# Tuning a minibinder against a bacterial DUF1508 domain-containing protein

The target was a bacterial DUF1508 domain-containing protein, or possibly one domain of it: MEKSKKIIDYKDHTIEITPQEDRCSLFAVTIFNKEGKEVKYSSRAGKNETVAFENAKKMIDFDIEYEK

The starting design was an 81-residue minibinder: PRVLSIEEDPKGKVITIDILVPDGLSEDELIDIGIHYARKYDKEFVLFNFNTSKKVIRALVMPSPEFPDGFAVFFYPLENQ

The predicted pose of the binder on its target:
């Protein structure tokens, strides 16, 4: 089966979820702001796409509340 | 590694840990250090400033029970001045 990255919008951020073939069951996430600038990344955001997405949303919520 | 300071936010949900680490550590080695210290606290987020001789690497650690070690780790990109 072909694995492909997912791109999902959340609260004026873009979440890019990328499967990692060299690390089975691990998903990488890159988070971009509304201007397209990378603001966070993880090489181990979740063991499946759903968990990686939930963790990315929590990281965005943190930035909105505490850092910006 | 040597903890330089720990600061808790007023809401009590986040702590910030400044920690001195050797130069040249890999991302995985920094993740291991972050998790080691983060599990000592019951917080929604632990923010790390990993201090090296040349730069500060910032990471945000949060509980994520699906991992064997129980945490997810996200890194901030290094900013240009």

The site combined a strand, a helix and neighboring loops of the target. The binder's fifth strand ran alongside target Y41 and S42, forming backbone hydrogen bonds and placing binder F74 among target V29, I31, A56 and M59. Other binder strands covered M59 and F62 on the target helix, and a binder loop lay against target residues R44 to K47. Salt bridges reached target R23, R44 and E65.

All structures and changes in binding described here were predicted by computer, and none was measured at the bench. Each mutant was made from, and compared with, the parent sequence, meaning the best design up to that point. Substitutions always refer to the binder.

## Y76W

Binder Y76, on the fifth strand, hydrogen-bonded to target K40 and D63. Y76W was expected to improve binding, and the mutant became the parent sequence. Tryptophan gave up those bonds but stayed against target K40 and reached M59, F62 and E67. Covering the helix's hydrophobic face with a larger ring probably outweighed the lost polar contacts.

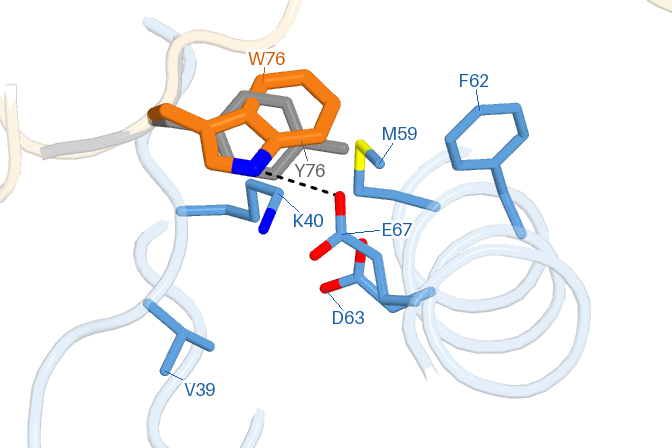
Y76W is shown with target V39, K40, M59, F62, D63 and E67, with the old side chain gray, the new one orange and target residues blue. Dashes in these pictures mark polar contacts in a single prediction; the text goes by what most predictions agree on, which may be fewer bonds.

## K11M+K13Y+F45V+M62D

Binder K11 formed a salt bridge with target E65, and binder K13 grazed target Y66. On the strands, F45 touched target F62, while M62 lay against target N55, K58 and M59. Upon these substitutions, the complex was predicted to form far less readily, so the parent sequence stayed. The binder could not be placed reliably, leaving no contacts to interpret. A smaller side chain at 45 and a charge at 62 may have spoiled the hydrophobic cover, but neither was tested alone.

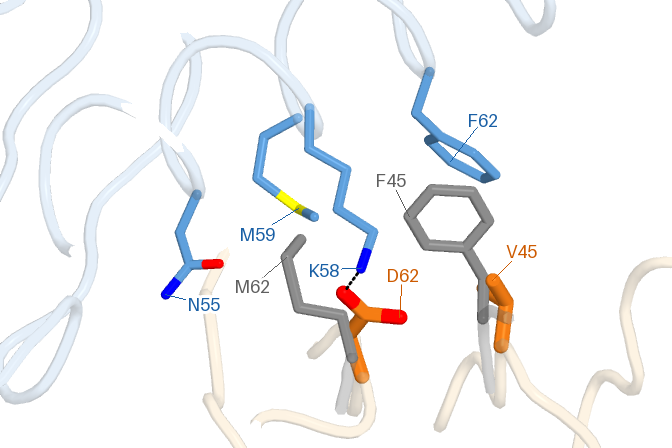
M62D and F45V are shown with target N55, K58, M59 and F62.

## E79S

Binder E79, in the C-terminal tail, formed a salt bridge with target K37. E79S likely left complex formation about the same and was not kept. Serine made no lasting contact, suggesting that the bridge was worth little, as is common for charge pairs exposed to water.

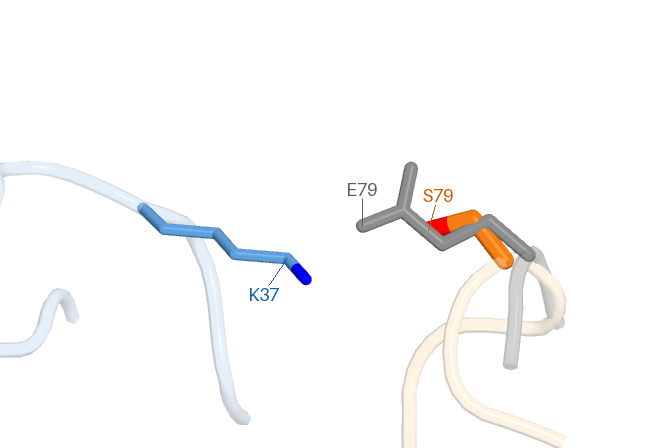
E79S is shown with target K37.

## F45W+L60D+E66L+F75Y

Binder F45 and L60 both touched target F62, with L60 also meeting target M59. Binder E66 touched target V51, and binder F75 paired backbones with target Y41. With these substitutions, the modelled binder held the target far less firmly, and the mutant was dropped.

L66 and Y75 preserved their predecessors' contacts, and W45 spread to target M59 and Y66. D60 gained a salt bridge with target K40 but lost F62 and sat near the target's like-charged D63. Placing a carboxylate on this hydrophobic patch was a plausible cause, though not an isolated one.

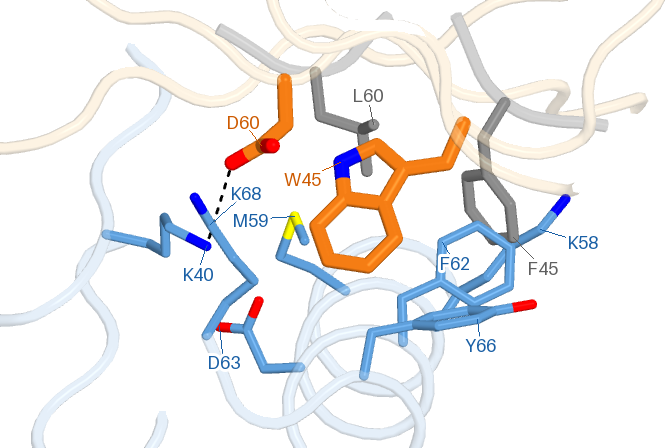
F45W and L60D are shown with target K40, M59, F62, D63 and Y66.

## F74Y

Binder F74, on the fifth strand, occupied a pocket lined by target V29, I31, S42, N55, A56 and M59. F74Y was expected to weaken binding and was rejected. Tyrosine retained most of these contacts and hydrogen-bonded to the backbone of target A56. That bond probably did not repay the cost of fitting a hydroxyl into a largely nonpolar space.

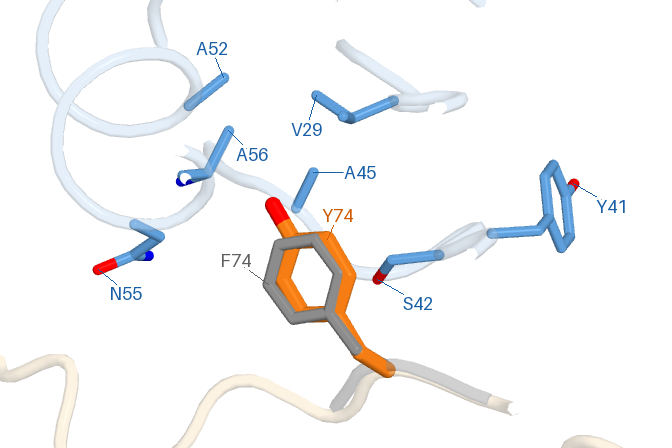
F74Y is shown with target V29, S42, A45, N55 and A56.

## F71W

Binder F71, on the same strand, made a backbone hydrogen bond with target R44. Upon F71W, the complex was predicted to form about as readily, and the parent sequence stood. The bond survived, although binder F67 lost touch with target A45 and G46. The larger ring apparently found nothing new to cover.

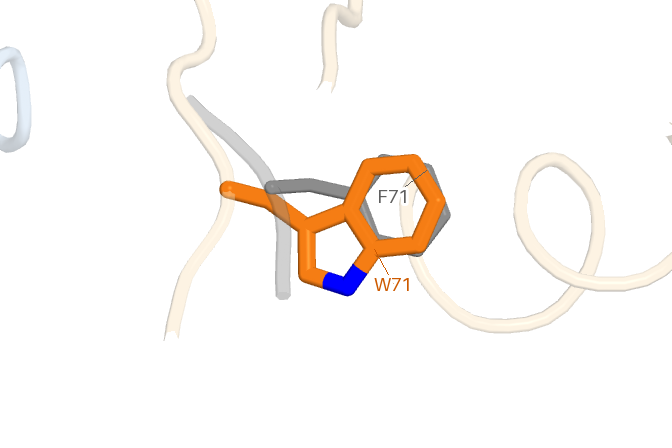
F71W is shown with no target residue near enough to draw.

## F74L

This substitution put leucine in place of the binder ring lying among target V29, I31, A56 and M59. F74L likely disfavored complex formation by a large margin and was discarded. Leucine touched only target S42 and M59, so it probably left much of the pocket unfilled despite being hydrophobic.

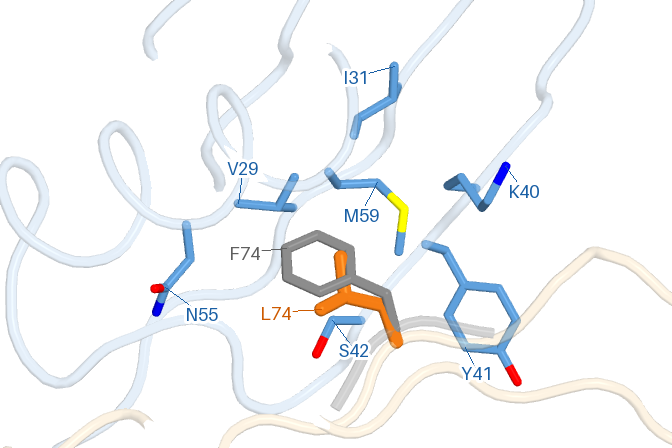
F74L is shown with target V29, I31, S42, N55 and M59.

## E66D

Binder E66, in the loop before the fifth strand, rested against target V51. With E66D, the binder was predicted to hold the target more firmly, and this mutant became the parent sequence. Aspartate still met target V51, but also touched target K47 and hydrogen-bonded to its backbone. Binder F67 reached that lysine too. Since the charge was unchanged, the shorter side chain probably positioned the carboxylate better.

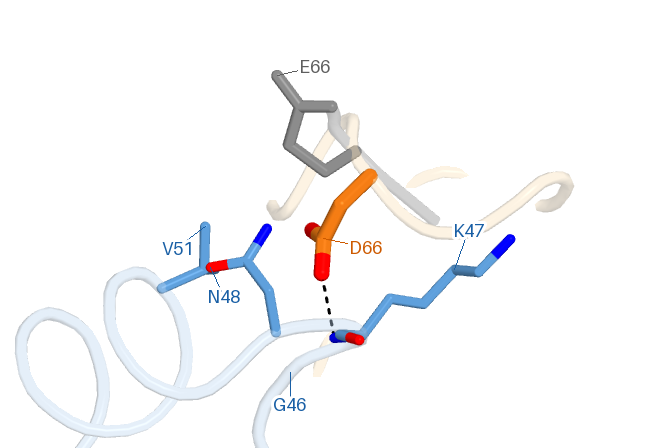
E66D is shown with target G46, K47, N48 and V51.

## E79S in the D66 background

In this parent sequence, binder E79 had no stable partner on the target. E79S was expected to leave binding essentially as it was and was not adopted. Serine found no partner either, again suggesting that this tail position contributed little.

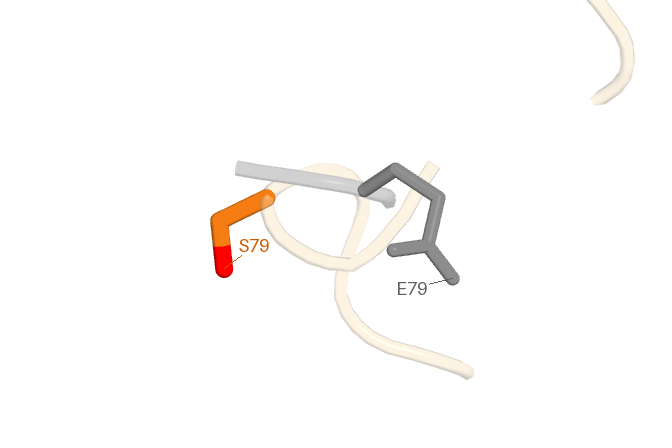
E79S is shown with no target residue within drawing range.

## A72L

Binder A72, on the fifth strand, touched target A45. Upon A72L, the modelled complex formed less readily, so alanine stayed. Leucine reached target N55, but binder S64 lost its hydrogen bond to that residue, and binder M62 lost contact with target N55 and M59. The added bulk seemed to gain its contact by displacing its neighbors.

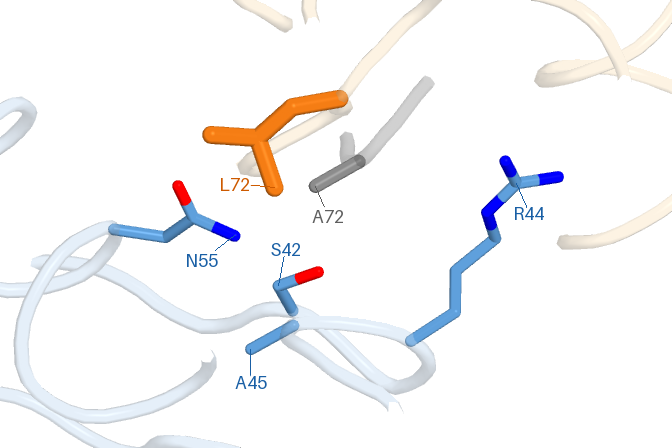
A72L is shown with target S42, R44, A45 and N55.

## D69N

Binder loop residue D69 formed a salt bridge with target R44. D69N likely left complex formation largely unaffected and was not retained. Asparagine made no persistent contact, but binder I35 now touched target R44 and binder V73 paired with its backbone. These shifts may have offset the loss, or the bridge may have mattered little.

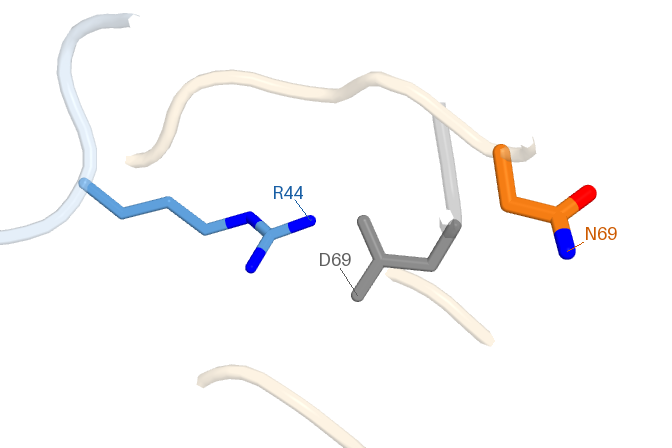
D69N is shown with target R44.

## E7R+N51R+F67M+P77A

Binder strand residues E7 and N51 had no regular contact with the target. In the loops, F67 lay along target R44 to K47, and P77 touched target V39. With these substitutions, the binder was computed to hold the target more firmly, and all were carried into the parent sequence.

Neither arginine engaged the target. M67 exchanged target A45 for L26, while A77 touched target E38 and V39 and paired backbones with the latter. Elsewhere, binder E27 gained a hydrogen bond to target Y41, and binder F71 lost its bond to target R44. Unlike proline, alanine has a backbone NH to donate, so it plausibly extended the strand pairing, but the gain could be credited only to the group.

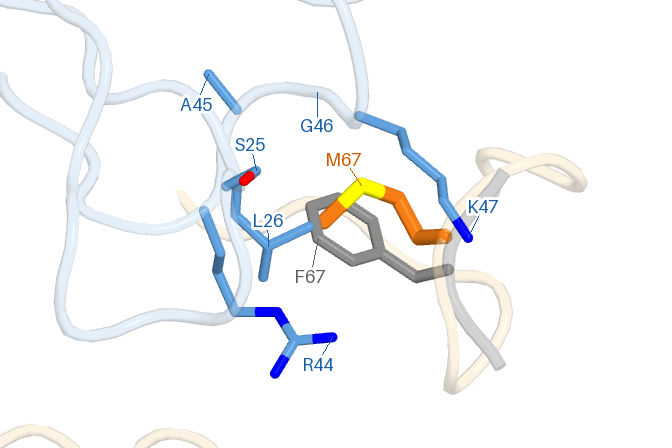
F67M is shown with target L26, R44, A45, G46 and K47.

## K11I+E27H+L60F+F74Y

Binder K11 paired with target E65, and E27, on the binder's first helix, hydrogen-bonded to target Y41. Binder L60 covered target M59 and F62, and binder F74 filled its pocket. Together, the substitutions were expected to weaken binding greatly and were rejected. I11 and H27 lost their partners, F60 kept leucine's, and Y74 again bonded to the backbone of target A56. F74Y, unfavorable alone, probably explained part of the decline.

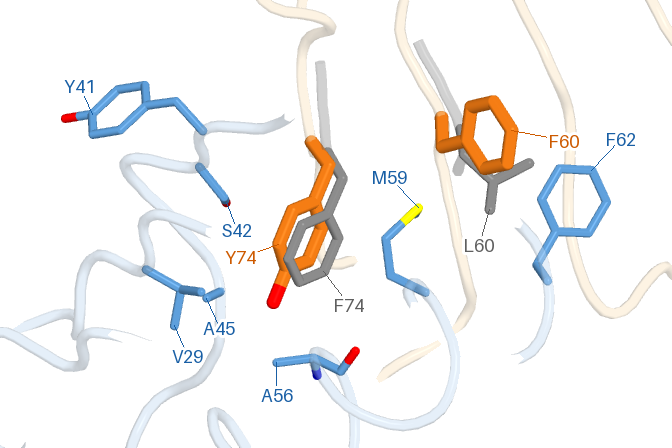
F74Y and L60F are shown with target V29, S42, A45, A56, M59 and F62.

## I31L+D66E+F74M+A77P

Binder I31, on the first helix, touched target R44, and binder F74 sat in the pocket. Binder D66 and A77 bonded to the backbones of target K47 and V39, respectively. Upon these substitutions, the complex was predicted to form far less readily, and the parent sequence was retained. L31 still met target R44, but both hydrogen bonds disappeared, and M74 missed target I31 and A45. Poorer pocket filling and the two reversions may all have contributed.

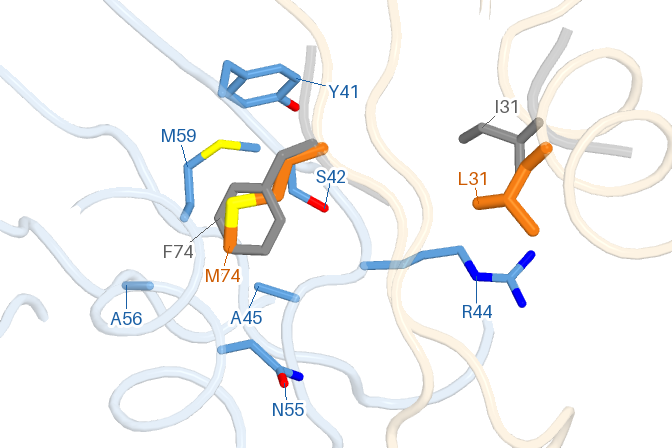
F74M and I31L are shown with target S42, R44, A45, N55, A56 and M59.

## E27R

Binder E27 both leaned on and hydrogen-bonded to target Y41. E27R likely made little difference to complex formation and was set aside. Arginine stayed against the tyrosine without the bond, suggesting that neither that bond nor the negative charge was essential.

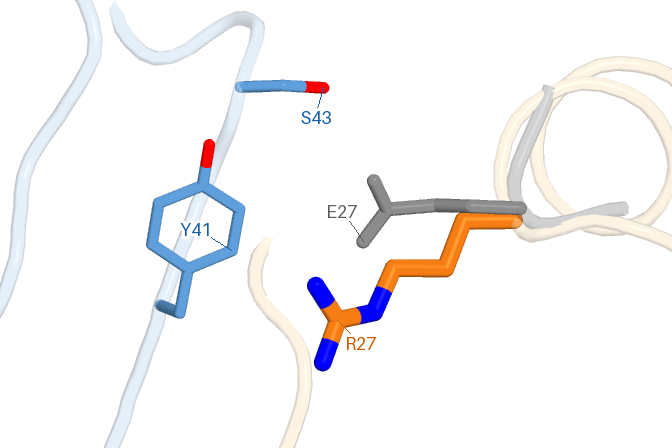
E27R is shown with target Y41 and S43.

## K13R

Binder loop residue K13 only brushed target Y66. With K13R, the modelled binder held the target about as firmly, and lysine remained. Arginine skimmed target E65 and Y66, presumably too lightly to matter.

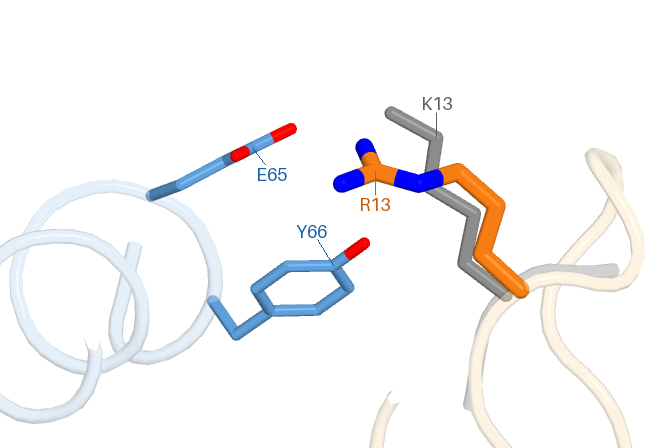
K13R is shown with target E65 and Y66.

## V56I

Binder V56, on the fourth strand, had no consistent contact with the target. V56I was expected to leave binding much as it was and was not kept. Isoleucine also stayed out of the interface, which probably explained the lack of effect.

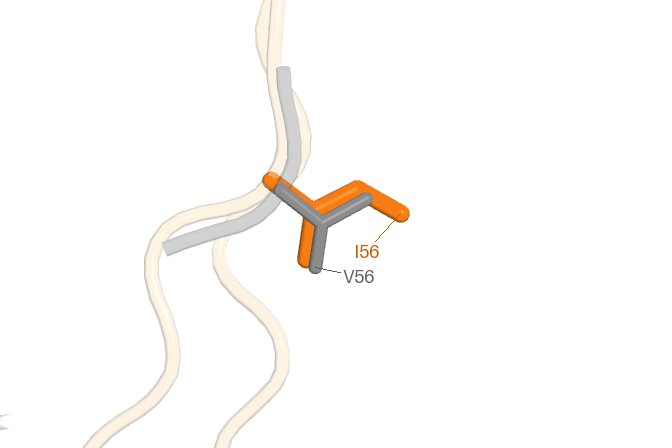
V56I is shown with no target residue close enough to include.

## The final design

The best design carried E7R+N51R+E66D+F67M+Y76W+P77A. It was predicted to bind far better than the starting design, with a confidently modelled interface.

Its sequence was: PRVLSIREDPKGKVITIDILVPDGLSEDELIDIGIHYARKYDKEFVLFNFRTSKKVIRALVMPSPDMPDGFAVFFWALENQ

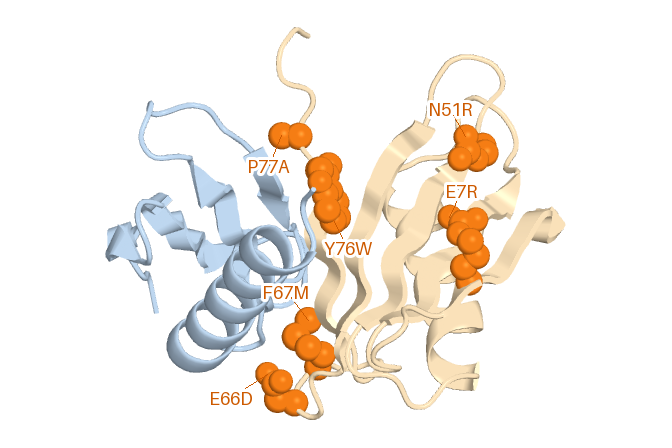
The whole final complex is shown with the target pale blue, the binder pale orange and the side chains that differ from the start as orange spheres.

## What this target wants from a binder

The predictions favored phenylalanine at binder position 74, filling the pocket around target V29, I31, A56 and M59. Tyrosine fared worse and leucine far worse, while methionine appeared only in a much poorer combination. Nearby, they favored tryptophan at 76 over target M59 and F62. The best design also kept hydrophobic residues at 45, 60 and 62 against that helix, and combinations placing aspartate at 60 or 62 did far worse.

Bonds to the target's backbone were another theme. Aspartate was preferred to glutamate at binder position 66, where it reached the backbone of target K47. Binder F75 and A77 paired with target Y41 and V39, although the support for alanine at 77, like that for methionine at 67, came only from grouped substitutions.

Binder position 72 did better with alanine than with the bulkier leucine. The substitutions tried alone at 13, 27, 56, 69, 71 and 79 changed little, even when they removed a salt bridge. Overall, the predictions favored filling the pocket with a nonpolar ring, covering the helix and preserving the strand pairing, while avoiding crowding at 72 and polar groups in the hydrophobic center.